Design review of a nanobody against HypA

This site on the hydrogenase maturation factor HypA from Desulfovibrionaceae posed a mixed chemical problem. A binder had to cover nonpolar side chains on helices while accommodating polar backbone where one helix ran into a loop, with charged residues nearby.

Target sequence: MHEISLMSDIMRIATEELVRHGGRRLTLVRVRYGVLNQIVPDAMRMAFDAFIAGTPHEGAALELKEEPLRLRCRGCGKEREAASREEMFRPCPSCGKFAGFECRAGDGIFLDHLEAE

Starting nanobody: QVQLVETGGGSVQAGDSLTLSCAASERIDSFVNIGWYRQVPGKEREPVAALNVLIDVKNYADSVEGRFTISRDNAKNTMYLRMSSLKPEDTAVYYCAAISLSPARGMYRYWGQGTQVTVSS

Every structure and effect on binding described here came from computation, not experiment. Numbering was sequential along each chain and followed no antibody scheme. Each variant was made by editing the incumbent, the best nanobody up to that point.

1. The edits p.Val32Met and p.Asn52Tyr enlarged CDR1 Val32, which lay against target Ala50 and Phe51, and CDR2 Asn52, which met the same phenylalanine. The pair was predicted to weaken binding greatly and was dropped. No reliable complex emerged. Crowding around target Phe51 was a plausible cause, though neither edit could be singled out.

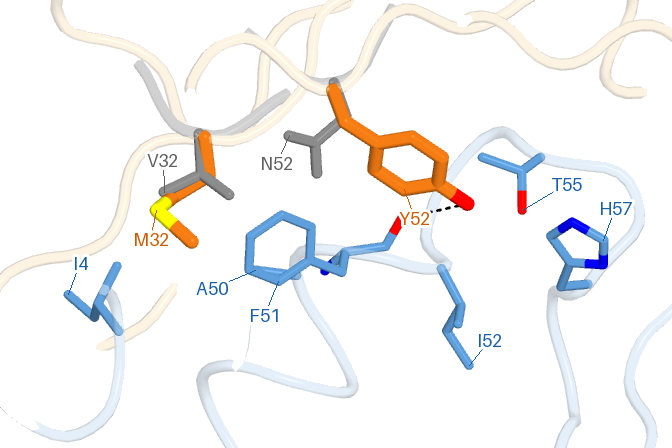
The edits p.Val32Met and p.Asn52Tyr near target Ala50 and Phe51, with old side chains gray, new ones orange and target residues blue. In every panel, a dashed line is a polar contact in that particular model; a bond that most other predictions lack is treated as absent in the text.

2. In CDR3, p.Leu101Ser came with p.Arg109Ser. The leucine had touched target Met1, Ile4, Met46 and Ala47, and the arginine had formed a salt bridge with target Glu58. With both serines in the binder, predicted affinity fell sharply, and the incumbent stayed. The variant could not be placed with confidence. Serine is short and uncharged, so the loss of nonpolar cover, the ion pair or both could have been responsible.

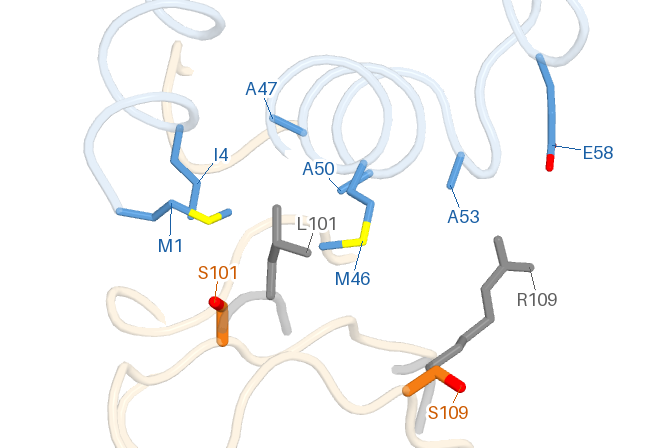
The edits p.Leu101Ser and p.Arg109Ser, laid onto the incumbent's pose, with target Met1, Ile4, Met46, Ala47 and Glu58.

3. The edit p.Ala50Leu enlarged the binder's own Ala50, a CDR2 residue that only grazed target Ala53, Gly54 and Thr55. For this variant, modelled binding was far lower, and it was discarded. Its contacts were uncertain, but a branched hydrocarbon may have fitted poorly against the polar backbone of that loop.

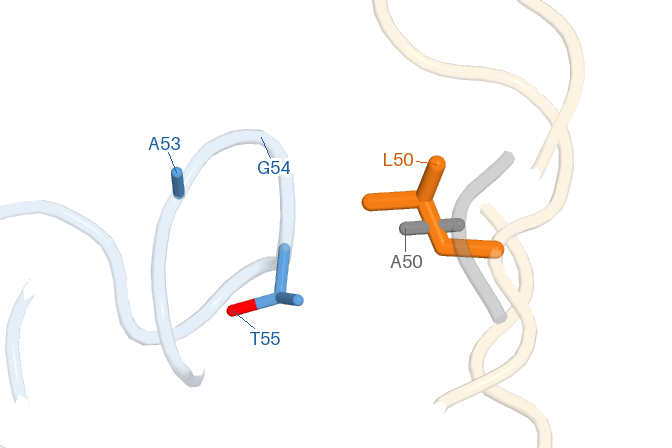
The edit p.Ala50Leu beside target Ala53, Gly54 and Thr55.

4. The edit p.Ala50Trp put an aromatic side chain where the same alanine had brushed the target loop. The variant was dropped, as it was predicted to bind far worse. It gave no dependable pose, and together with the leucine result it suggested little room for nonpolar bulk there.

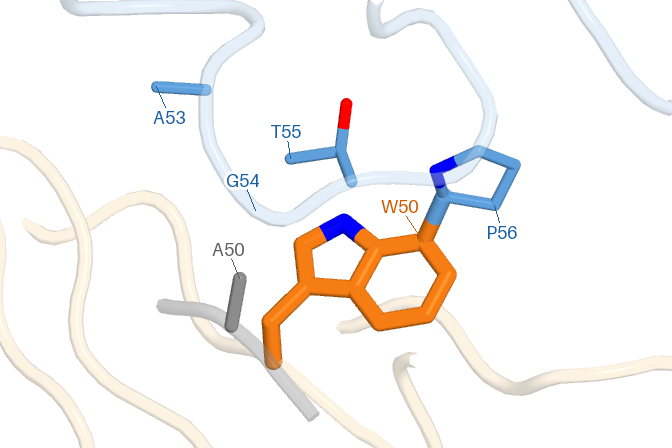
The edit p.Ala50Trp beside target Ala53 through Pro56.

5. The CDR3 edits p.Leu101Phe and p.Pro103Asp replaced the leucine resting on target Met1, Ile4, Met46 and Ala47 and a proline that also met target Met1. The screen predicted much weaker binding, so neither was kept. No trustworthy contacts were obtained. A rigid ring, a charge beside a nonpolar patch or a looser CDR3 could each have contributed.

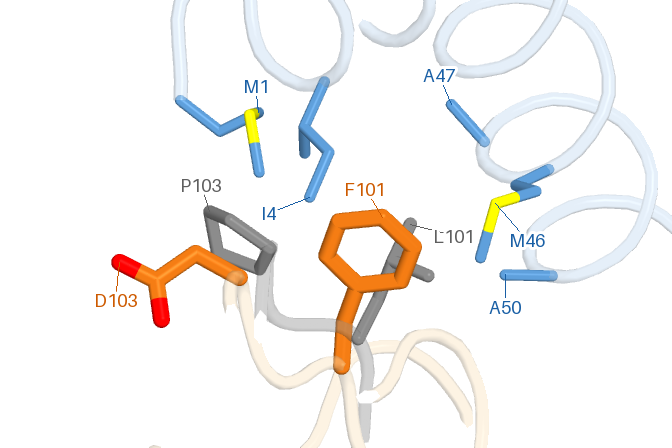
The edits p.Leu101Phe and p.Pro103Asp with target Met1, Ile4, Met46 and Ala47.

6. The edit p.Asn52Leu changed the CDR2 asparagine that lay on target Phe51. With leucine in the binder, predicted affinity rose, and the variant became the incumbent. Leu52 kept that contact, and a hydrocarbon probably suited the ring better than a similarly sized amide, which is costly to strip of water. Binder framework Tyr37 also reached target Gly54, while binder Val32 lost target Ala50 and binder Leu54 lost target Phe51.

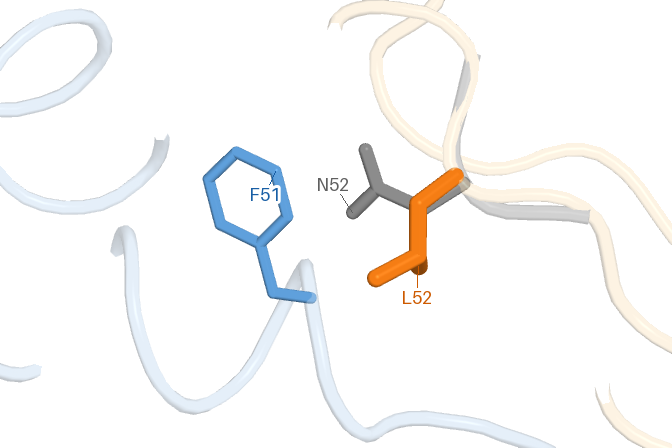
The edit p.Asn52Leu beside target Phe51.

7. In CDR2, p.Ala50Asn was paired with p.Leu54Pro. The alanine had skimmed target Ala53 to Thr55, and the leucine by now rested on target Ser8. For the pair, computed binding was higher, and both edits were carried forward. Binder Asn50 hydrogen-bonded to the backbone of target Ala53 and touched target Gly54 and Thr55, while binder Pro54 met target Phe51. Binder Val32 regained target Ala50 and Phe51, and binder Ile99 regained target Ala50. A compact amide may have satisfied the loop backbone as leucine and tryptophan had not, and proline may have steadied CDR2, but the credit could not be divided.

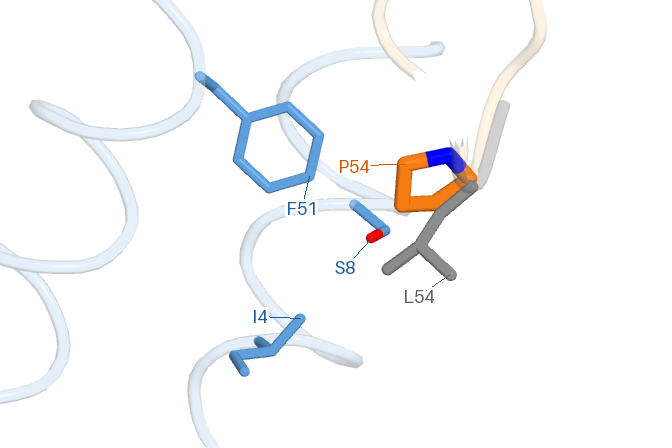
The edit p.Leu54Pro with target Ile4, Ser8 and Phe51.

8. The edit p.Asn33Pro replaced a CDR1 asparagine that hydrogen-bonded to the backbone of target Ala50, Phe51 and Ala53. The variant was rejected, with far worse predicted binding and no convincing pose. Proline cannot donate a hydrogen bond, so it probably left the end of the target helix unsatisfied, and it may also have distorted CDR1.

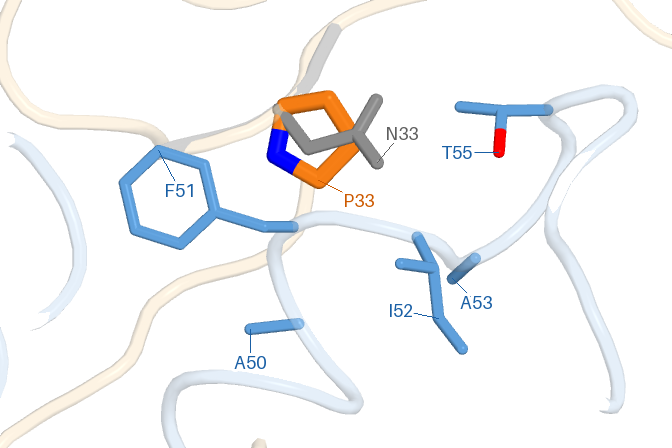
The edit p.Asn33Pro, laid onto the incumbent's pose, with target Ala50, Phe51 and Ala53.

9. The edits p.Asn33Phe and p.Asn50Gln changed both asparagines that bonded to target backbone, the first at Ala50, Phe51 and Ala53 and the second at Ala53. They were predicted to weaken binding severely, and the incumbent stood. The complex was too uncertain to interpret. Phenylalanine lacks the amide and glutamine holds it farther out, so either might have broken those bonds.

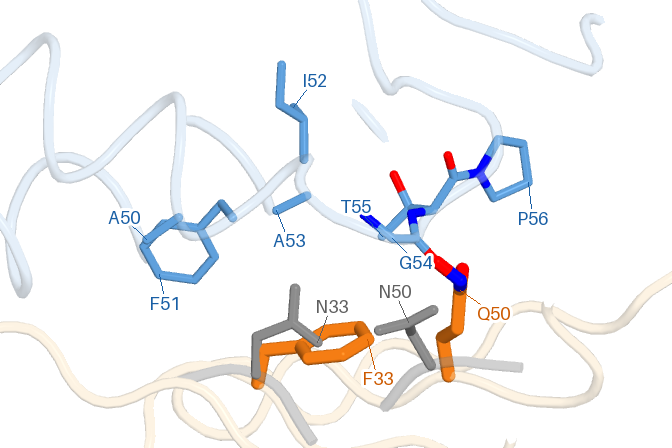
The edits p.Asn33Phe and p.Asn50Gln with target Ala50 through Pro56.

10. The edit p.Asn59Phe altered a CDR2 residue lying against target Thr55 and Pro56. With phenylalanine in place, predicted affinity roughly held, and the edit was not adopted. The ring kept both contacts and added target Thr15 and His57. The position apparently had room, but the wider contact brought no clear benefit.

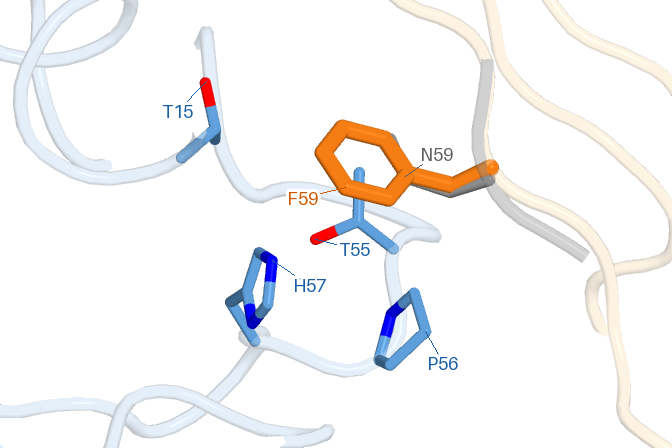
The edit p.Asn59Phe with target Thr15, Thr55, Pro56 and His57.

11. The edit p.Val32Trp replaced the CDR1 valine on target Ala50 and Phe51. For this variant, modelled binding was far lower, so valine stayed. No reliable placement was found. As a lone edit, it suggested that the space against the target helix was too tight for a large side chain, consistent with the earlier methionine variant.

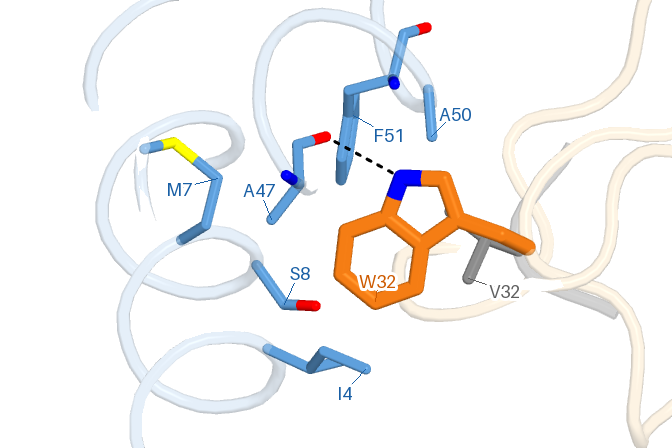
The edit p.Val32Trp with target Ile4, Met7, Ser8, Ala47, Ala50 and Phe51.

12. The edits p.Asn59Thr and p.Tyr108Gln changed the CDR2 asparagine on target Thr55 and Pro56 and a CDR3 tyrosine with no lasting target contact. The variant was a keeper, predicted to bind better, and became the incumbent. Binder Thr59 had the same partners, Gln108 likewise made no stable contact, and binder Ile55 gained target Phe51. A subtle resettling of CDR2 was possible, but the contacts did not reveal which edit helped.

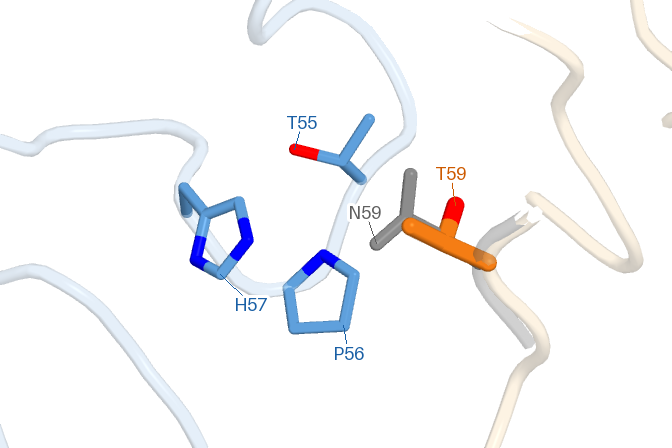
The edit p.Asn59Thr with target Thr55, Pro56 and His57.

13. The edit p.Met107Leu changed a CDR3 methionine that spanned target Met46, Asp49 and Ala50. It was predicted to leave binding about unchanged, and methionine was retained. Leucine gave up target Met46 but kept the other contacts, which suggested that the lost one contributed little.

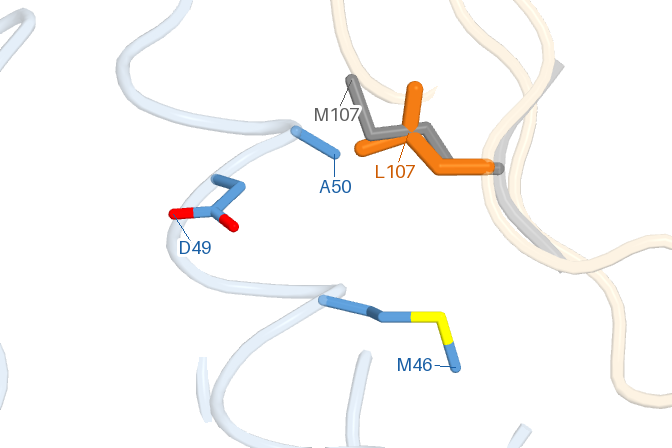
The edit p.Met107Leu with target Met46, Asp49 and Ala50.

14. The edits p.Val32Phe and p.Asn50Lys replaced the valine on target Ala50 and Phe51 and the asparagine that bonded to target Ala53 and touched target Gly54. With both in the binder, computed affinity fell steeply, and the pair was dropped. No credible pose resulted. The ring may have crowded the helix, and lysine may have forced a long, charged side chain against the loop, but neither effect was isolated.

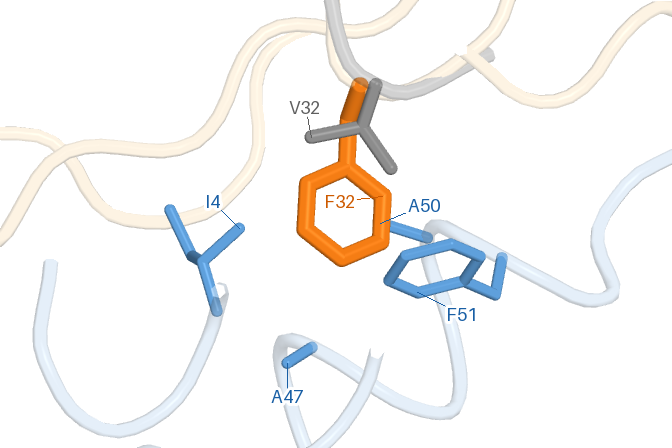
The edit p.Val32Phe, laid onto the incumbent's pose, with target Ile4, Ala47, Ala50 and Phe51.

15. In CDR3, p.Ser102Asp accompanied p.Met107Leu. The serine had no persistent target partner, and the methionine lay across target Met46, Asp49 and Ala50. For the pair, predicted binding was essentially steady, and the incumbent remained. Leucine again lost only target Met46, while aspartate found no regular partner, perhaps because it faced solvent.

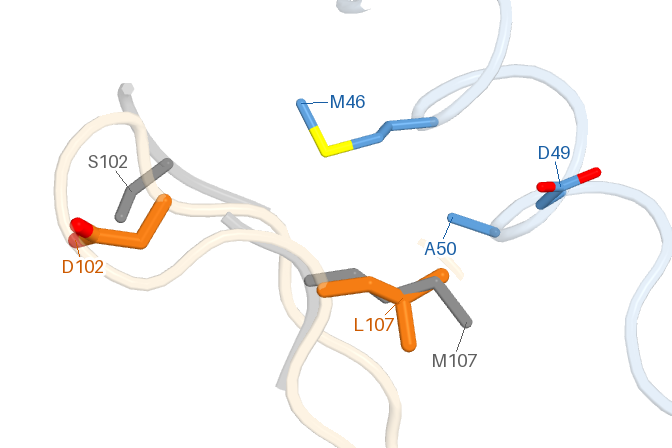
The edits p.Ser102Asp and p.Met107Leu with target Met46, Asp49 and Ala50.

16. The edit p.Thr59Glu put a charge where CDR2 threonine had touched target Thr55 and Pro56. The variant showed no clear predicted gain or loss and was not kept. Glutamate retained target Thr55 and exchanged target Pro56 for packing and a hydrogen bond with target His57. The cost of desolvating the carboxylate may have offset that bond.

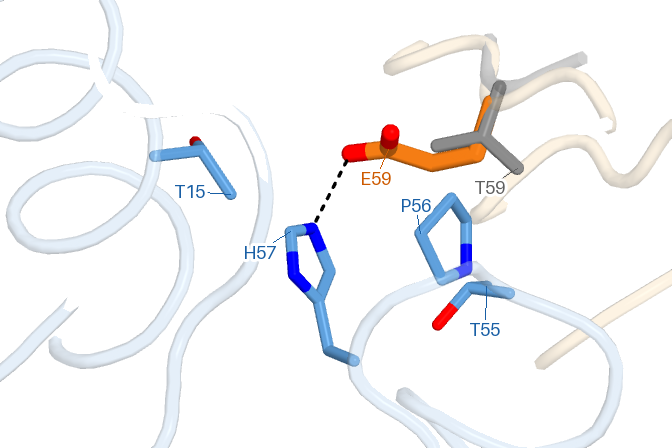
The edit p.Thr59Glu with target Thr15, Thr55, Pro56 and His57.

17. The CDR2 edits p.Pro54Phe and p.Ile55Lys replaced the proline on target Phe51 and the isoleucine on target Ser8, Met11, Arg12 and Phe51. They were predicted to weaken binding greatly and were discarded. Without a dependable complex the cause stayed open: phenylalanine might have reshaped or crowded CDR2, while lysine would have brought positive charge into nonpolar packing near target Arg12.

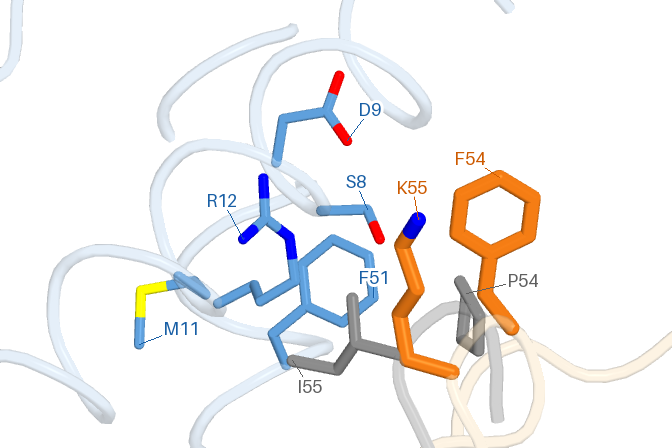
The edits p.Pro54Phe and p.Ile55Lys with target Ser8, Asp9, Met11, Arg12 and Phe51.

The best design overall was variant 12, carrying p.Ala50Asn, p.Asn52Leu, p.Leu54Pro, p.Asn59Thr and p.Tyr108Gln. It was predicted to bind far better than the starting nanobody, and its interface was modelled with confidence.

Final nanobody: QVQLVETGGGSVQAGDSLTLSCAASERIDSFVNIGWYRQVPGKEREPVANLLVPIDVKTYADSVEGRFTISRDNAKNTMYLRMSSLKPEDTAVYYCAAISLSPARGMQRYWGQGTQVTVSS

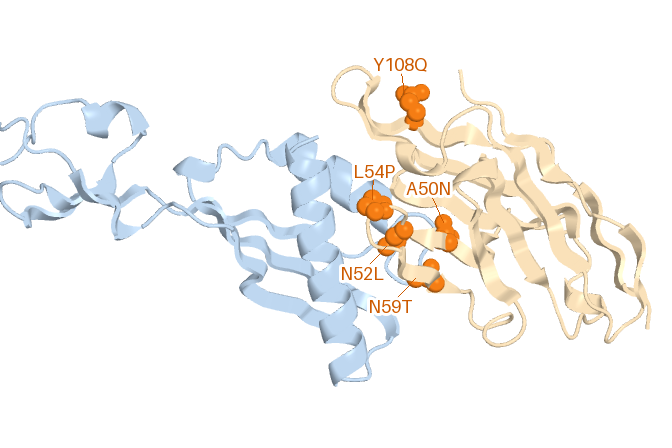
The whole final complex, with the target pale blue, the binder pale orange and side chains that differ from the start as orange spheres.

For this target, the predictions favored compact nonpolar side chains around target Phe51, supplied by binder Val32, Leu52, Pro54 and Ile55. Only Leu52 had a benefit shown in isolation. They also favored short amides at binder positions 33 and 50, bonding to target backbone where the helix ended. Binder Ile99, Leu101 and Met107 covered the neighboring helical surface, Tyr37 and Pro47 met target Gly54, and binder Asp62 paired with target Arg24, although several of these were never varied. Binder position 59 accepted diverse side chains, 107 accepted leucine, and 102 and 108 tolerated polar replacements.

The predictions argued most directly against tryptophan at binder position 32, proline at 33 and nonpolar bulk at 50. Paired edits also advised caution over other large residues at 32, 33, 52 and 54, longer polar ones at 50, lysine at 55, and serine or phenylalanine at 101. The favored binder enclosed the target phenylalanine without crowding it and gave the adjacent backbone its hydrogen bonds.